# Sequence edits in a nanobody against a Rosistilla stress responsive A/B barrel domain protein

The starting design was a 124-residue nanobody (VHH), modelled against helices and neighbouring strands of a stress responsive A/B barrel domain protein from Rosistilla.

Target sequence: MTQLPIEHTVTFQLSHPADSAAESDFLAAAAELASIPNVHNFQIRRQTSPKNSHRFGISMWFETAEHFAAYCDHPAHVEFVQERWLKEVADFQESDFEPLD

Starting nanobody: EVQLVESGGGLVQPGGSLRLSCAASGFTIHVVTIIGWVRRAPGKGEELVARLDFYDGETSYADSVKGRFTISADISKNTAYLQMNSLRVEDTAVYYCAKGSPFGPFPSGDFLYWGQGTLVTVSS

Predicted structure:
């Protein structure tokens, strides 16, 4: 198994109107993902680049690919994807990084 | 511990059918699961023959098996399947079940967890 750390990032656009209560509610629910074991430096941030139309980004990192896989399989993550992400995210782009060396 | 155990391989004549099973344990097949079937024939590299992404239900197949093979799953049994019809001699290979995630490492065809493989031999 690979032991390299992985930075997991996603930028996304919601179906909710900008600055709506529904937008704020989604972001609050997403913040709960930070409590899943082995999640480090969890952040939800606003996109400022005019070259990317996705209004928000989530980032976190994991010490190993196995920790990242366990996050993906964690019941809280699964529930969030099924009950919120699939229903409320209009478009997204995932970017995951490992060290070059 | 994530484990994948393949079964259902064996000897079959050209034109025949087999169904491979992949019993999963250590995780539950769910909306953030990708299951793939990869084969390795003697003297050849790996070929991803079928992929099922539970996030959107999308399936994809290698051109060499399109129309003949079908990937599916029974979530209640935590098991994925590969239905192989109209088998040909060139389908002879060890078939591996593999697991990934649309949000996890190796989402586009590289898999983190692999089974031990099951041999399919197609010959007269």
């Amino acid at each position: 198994m690979t032991q390299l750390p992985i930075e997991h990032t996603v930028t996304f656009q919601l179906s909710h109107p900008a600055d709506s209560a529904a937008e704020s509610d989604f972001l609050a629910a997403a913040a709960e993902l930070a409590s899943i074991p082995n999640v480090h430096n969890f952040q939800i941030r606003r996109q400022t680049s005019p070259k990317n139309s996705h209004r928000f980004g989530i980032s976190m990192w994991f010490e190993t690919a196995e920790h990242f896989a366990a996050y993906c399989d964690h019941p809280a993550h699964v529930e969030f994807v099924q009950e919120r992400w699939l229903k409320e995210v209009a478009d997204f782009q995932e970017s995951d990084f490992e060290p070059l060396d | 511990e994530v484990q994948l155990v393949e079964s259902g391989g064996g000897l079959v004549q050209p034109g025949g059918s087999l169904r491979l099973s992949c019993a999963a344990s250590g995780f539950t097949i769910h909306v953030v699961t990708i299951i793939g079937w990869v084969r390795r024939a003697p003297g050849k590299g790996e070929e991803l023959v079928a992929r099922l992404d539970f996030y959107d239900g999308e399936t994809s197949y290698a051109d060499s098996v399109k129309g003949r093979f079908t990937i599916s799953a029974d979530i209640s049994k935590n098991t994925a399947y590969l239905q192989m019809n109209s088998l040909r001699v060139e389908d002879t290979a060890v078939y591996y079940c593999a697991k990934g995630s649309p949000f996890g490492p190796f989402p586009s065809g590289d898999f983190l967890y692999w089974g031990q493989g099951t041999l399919v031999t197609v010959s007269s």

Residues are numbered sequentially along each chain, not by an antibody scheme. In the binder's CDR1, Phe27 and His30 met target Asp73, while Val31 and Val32 lay against target Val81. Tyr55 of CDR2 covered a hydrophobic target patch made of Val81, Trp85, Leu86 and Phe92. In CDR3, Lys99 formed a salt bridge with target Asp73, and Phe103 reached the target strands. All structures were computed, and each edit's effect was judged from the predicted interface rather than measured. Each step was made on, and compared with, the best design so far, called the template.

Step 1. Y55R, S101R and G104M together were predicted to destabilize the complex. Binder Tyr55 had covered the hydrophobic patch and hydrogen-bonded to target Trp85, Ser101 had touched target Cys72, and Gly104 had only grazed the surface. The variant could not be placed reliably. A charge on the hydrophobic patch was a plausible cost, but no edit was isolated.

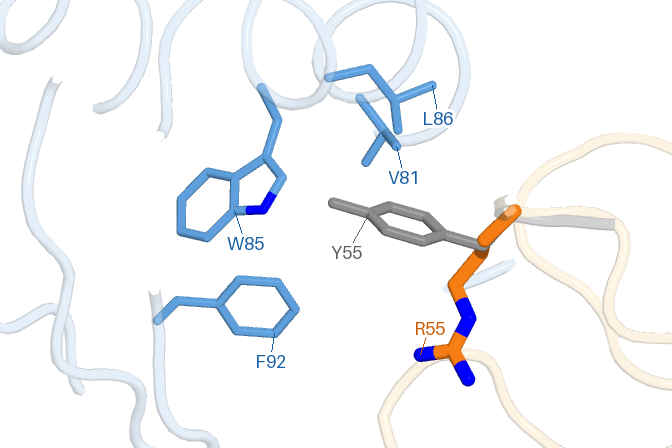
Y55R overlaid on the earlier pose near target Val81, Trp85, Leu86 and Phe92, with the old side chain gray, the new one orange and target residues blue. The close-ups each come from a single predicted structure, whose polar contacts are dashed; the text follows the consensus of the predictions, so the two can differ.

Step 2. With Y55A, F103Y and Y113D, predicted binding was greatly reduced. The edits removed the binder's ring from the hydrophobic patch, added a hydroxyl near target Phe92 and Glu94, and put a charge where Tyr113 had touched target Ala69. No dependable pose emerged to show which mattered most.

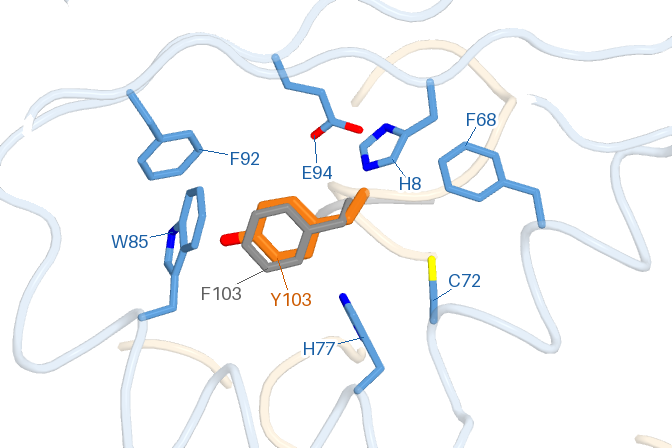
F103Y overlaid on the earlier pose, with target residues including His8, Phe68, Phe92 and Glu94.

Step 3. The combination of V31L, F103K and Y113H was predicted to diminish binding. Binder Val31 had contacted target Val81 and Gln82, Phe103 had met Val81, Phe92 and Glu94, and Tyr113 had touched Ala69. The new contacts were uncertain, although lysine may have been a poor substitute for a ring in partly nonpolar surroundings.

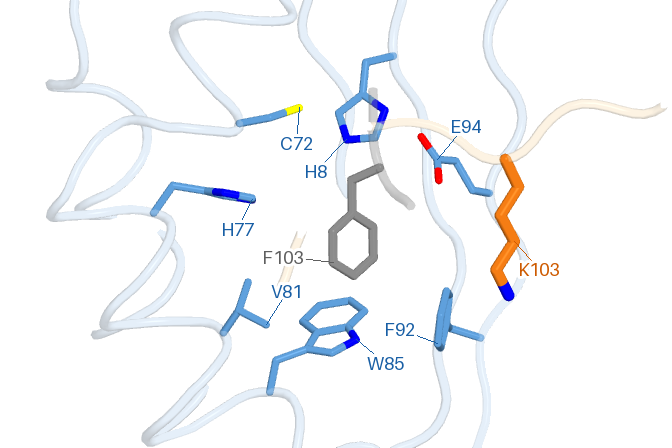
F103K overlaid on the earlier pose, with target residues including Val81, Phe92 and Glu94.

Step 4. S101Y was predicted to stabilize the complex, and the variant became the template. Serine had touched only target Cys72, whereas tyrosine spanned Ala69, Cys72 and Asp73 and hydrogen-bonded to Asp73. The backbone of binder Gly104 also gained hydrogen bonds to target Glu94 and Asp96, and binder Phe106 met target Phe68. By covering more of the helix, the ring may have seated the rest of CDR3.

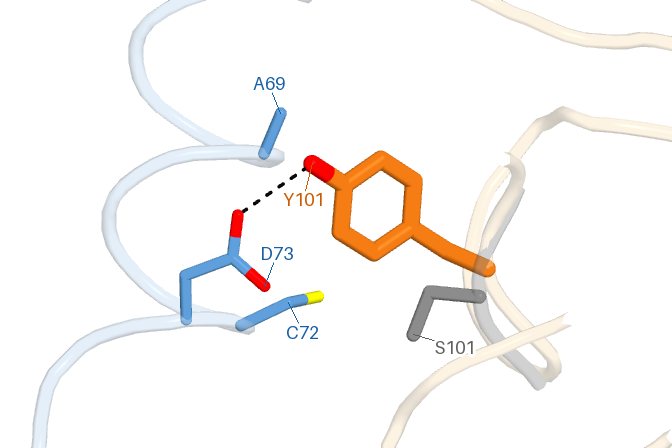
S101Y beside target Ala69, Cys72 and Asp73.

Step 5. Predicted binding was reduced by Y101T, P105Y and F106L. Binder Thr101 retained only the contact with target Ala69. Pro105 had rested on target Ile6 and Phe68, and Phe106 on Ala65 and Phe68, but neither replacement held a contact. The Gly104 hydrogen bonds disappeared as well, suggesting that the edits jointly loosened the loop.

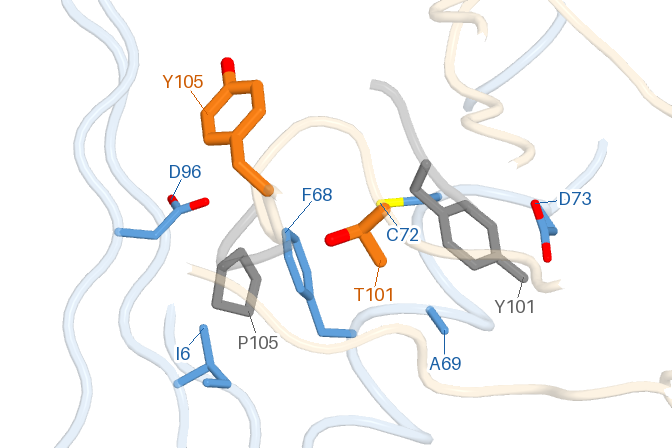
Y101T and P105Y with target Ile6, Phe68, Ala69, Cys72, Asp73 and Asp96.

Step 6. F106G was predicted to destabilize the complex. Glycine gave up the ring's contacts with target Ala65 and Phe68, and binder Gly104 lost its bonds to target Glu94 and Asp96. Phe106 therefore appeared both to supply nonpolar packing and to brace the nearby backbone.

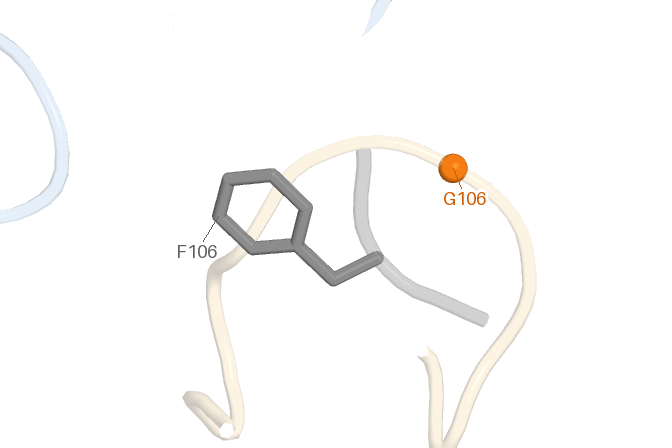
F106G with the old binder overlaid on the new pose and no target residue close enough to draw.

Step 7. V31I, P102I and P107G were together predicted to boost binding, and all were carried forward. Binder Ile31 kept valine's contacts with target Val81 and Gln82, though not Leu86. Position 102 still only brushed target Glu94, and position 107 remained off the interface. Elsewhere, binder Phe103 gained target His8 and His77, while Tyr55 lost its hydrogen bond to target Trp85. Replacing the prolines may have let CDR3 settle differently, but no single edit could be credited.

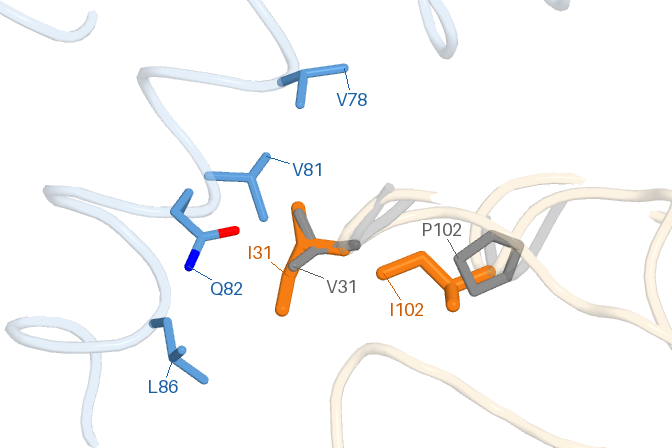
V31I and P102I with target Val78, Val81, Gln82 and Leu86.

Step 8. H30N improved predicted binding and entered the template. Histidine had touched target Val78 and hydrogen-bonded to Asp73, whereas asparagine kept only the Val78 contact. Binder Val32 also lost contact with target Cys72. These losses did not explain the improvement.

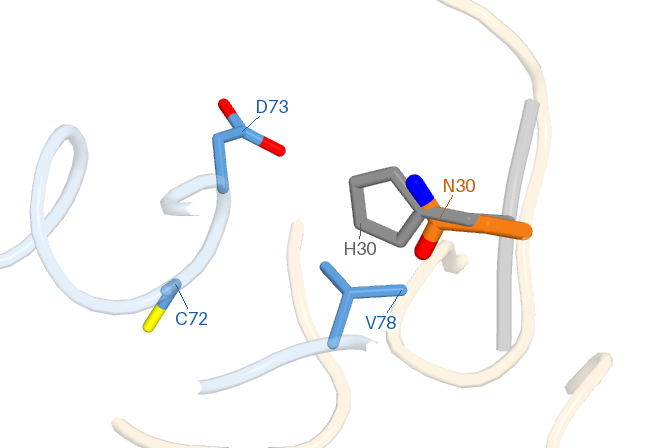
H30N near target Cys72, Asp73 and Val78.

Step 9. I31V, Y101S and D110G were predicted to diminish binding sharply. Binder position 31 kept its partners, and position 110 had no lasting contact in either form. Ser101, however, reached only target Cys72, and binder Gly104 lost its bond to target Glu94. Given step 4, removal of the tyrosine probably contributed, although the other edits could not be excluded.

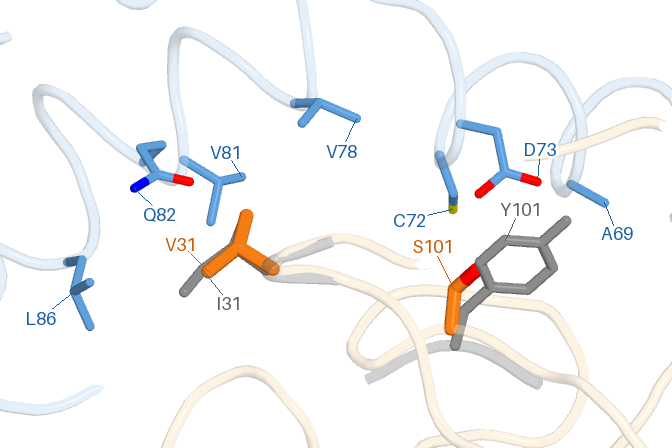
I31V and Y101S with target residues including Ala69, Cys72, Asp73, Val81 and Gln82.

Step 10. V32N was predicted to destabilize the complex strongly. Valine had rested against target Val81, while asparagine instead hydrogen-bonded to the backbone of target Cys72. Binder Ile31 lost target Gln82, and Phe103 lost target Glu94. Polar bonding, including a new link from binder Asn30 to target Asp73, apparently did not make up for the disturbed packing.

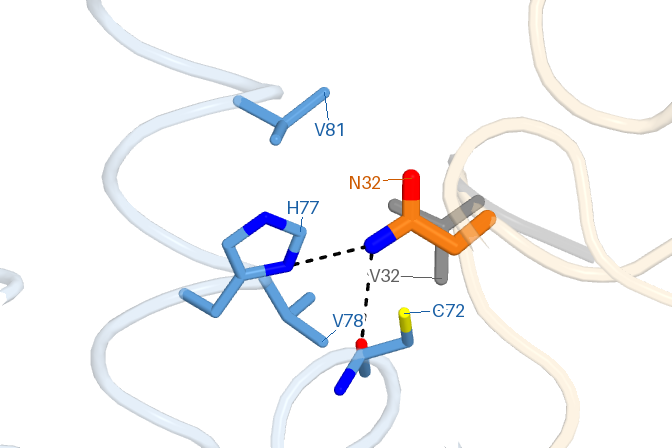
V32N among target Cys72, His77, Val78 and Val81.

Step 11. After G104K, predicted binding was much reduced. The binder backbone kept its hydrogen bond to target Glu94 but lost the one to Asp96, and lysine formed no salt bridge with either acid. The position seemed to depend on glycine's small size or backbone freedom more than on complementary charge.

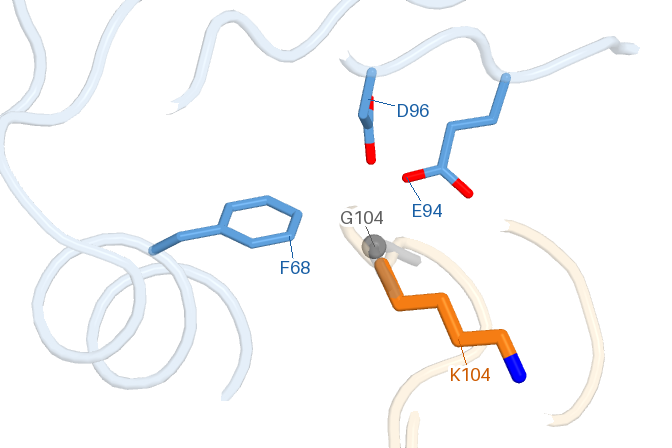
G104K beside target Phe68, Glu94 and Asp96.

Step 12. Y113F left predicted binding essentially unchanged, and the template kept tyrosine. Neither ring made a persistent target contact in this background, so the hydroxyl probably contributed little.

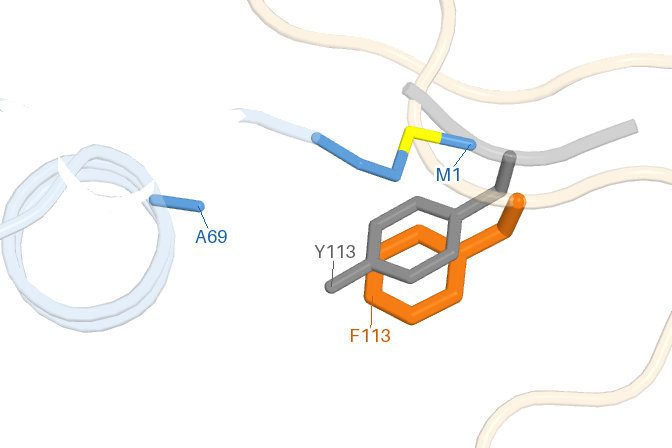
Y113F with target Met1 and Ala69.

Step 13. Y101F, F103Q and G104K together greatly reduced predicted binding. The binder moved on the target, and positions 101 and 103 lost their hold on it. Lys104 formed a salt bridge with target Glu98 in place of the backbone bonds to Glu94 and Asp96. Because G104K had been damaging alone, the cost of the other edits remained unresolved.

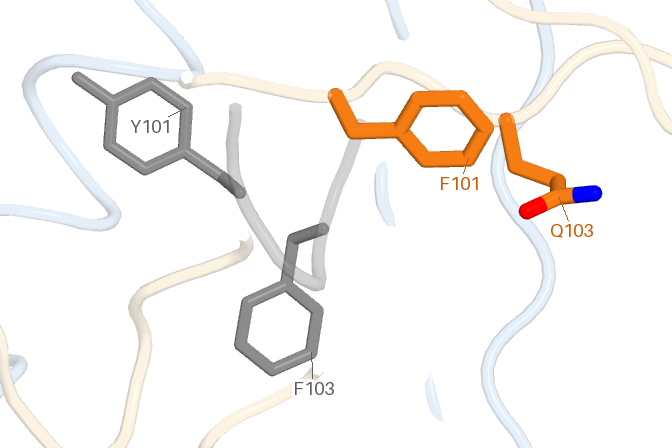
F103Q and Y101F with the old binder overlaid on the new pose and no target residue close enough to draw.

Step 14. V32L was predicted to diminish binding markedly. Leucine kept target Val81 and added Val78, but binder Ile31 and Tyr55 both lost Val81, and Tyr55 also lost target Trp85. The larger side chain may have crowded its neighbours off the patch. Together with step 10, this suggested a site suited to a small nonpolar residue.

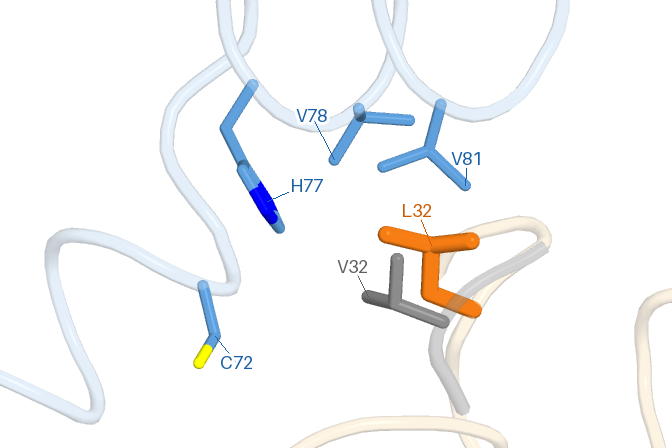
V32L among target Cys72, His77, Val78 and Val81.

Step 15. Predicted binding was reduced by I31M. Methionine retained target Gln82 and reached Leu86, but gave up Val81. A shorter, branched side chain may have fitted the helix surface better than a long, flexible one.

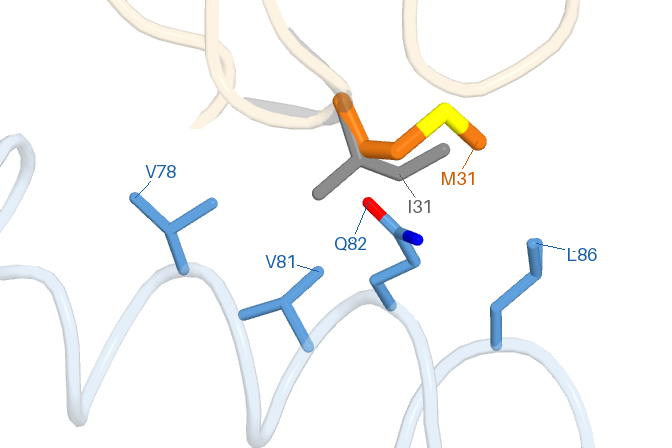
I31M near target Val78, Val81, Gln82 and Leu86.

Step 16. F103V was predicted to destabilize the complex severely. Valine still touched target His8, Phe68 and Glu94 but no longer reached His77, and binder Tyr55 lost target Phe92. Although nonpolar, valine probably left unfilled some of the space that the ring had occupied between helices and strands.

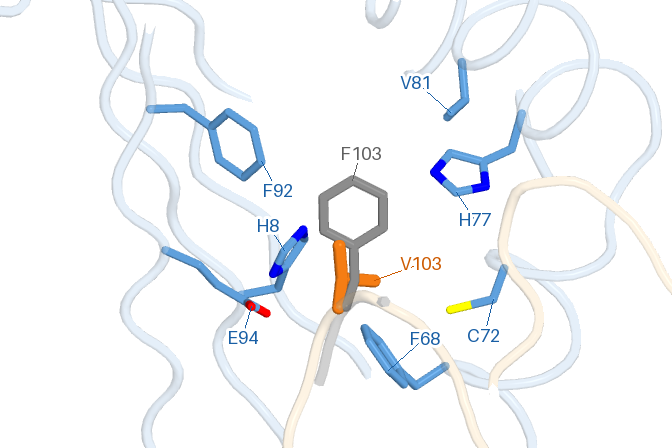
F103V with target residues including His8, Phe68, His77 and Glu94.

Step 17. With F103Y alone, predicted binding was greatly reduced. Tyrosine met the same target residues as phenylalanine: His8, Phe68, His77 and Glu94. However, binder Gly104 lost its bond to Glu94, and Ile31 lost target Gln82. The hydroxyl may have been costly to bury, or may have nudged the adjacent backbone out of place.

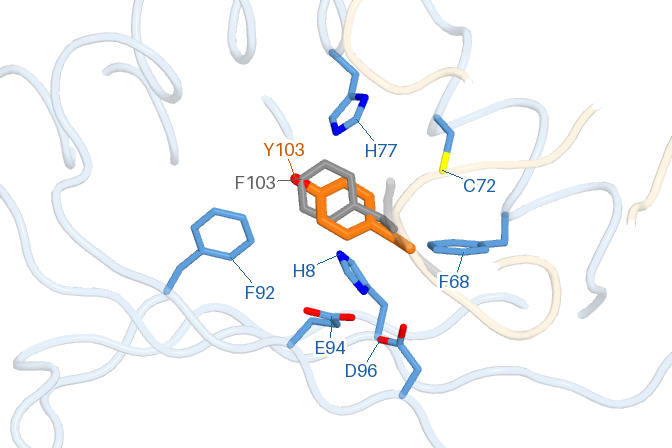
F103Y with target residues including His8, Phe68, His77, Glu94 and Asp96.

The best design was the template from step 8, which carried H30N, V31I, S101Y, P102I and P107G. Its predicted binding was greatly improved over the start, and its interface was modelled with moderate confidence.

Final nanobody: EVQLVESGGGLVQPGGSLRLSCAASGFTINIVTIIGWVRRAPGKGEELVARLDFYDGETSYADSVKGRFTISADISKNTAYLQMNSLRVEDTAVYYCAKGYIFGPFGSGDFLYWGQGTLVTVSS

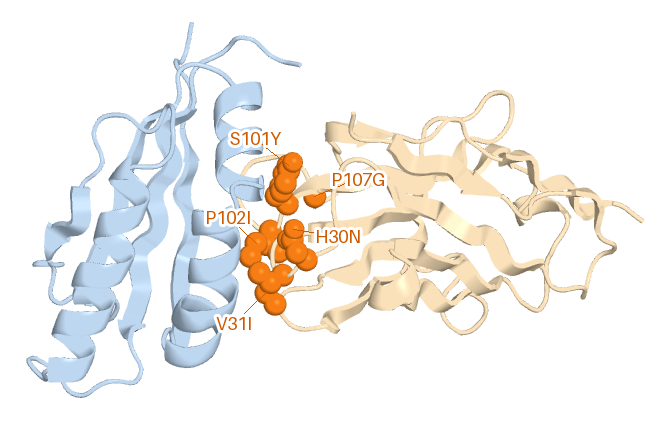
The final complex, with the target pale blue, the binder pale orange and side chains that differ from the start as orange spheres.

Against this target, the predictions favored a CDR3 that bridged the helices and strands. Binder Tyr101 covered target Ala69 and Cys72 and joined Lys99 in engaging target Asp73. Position 103 was best served by phenylalanine, set among target His8, Phe68, His77 and Glu94. Glycine at 104 offered its backbone to target Glu94 and Asp96, apparently supported by the ring of Phe106.

On the hydrophobic patch around target Val81, the predictions favored compact, branched binder residues, isoleucine at 31 and valine at 32. Tyr55 lay alongside them, although it was never edited alone. Asparagine was preferred to histidine at 30, and the hydroxyl at 113 was dispensable. The changes to avoid, as modelled, were a polar or larger residue at 32, methionine at 31, a smaller or hydroxylated side chain at 103, lysine at 104 despite the nearby acids, and loss of the rings at 101 and 106.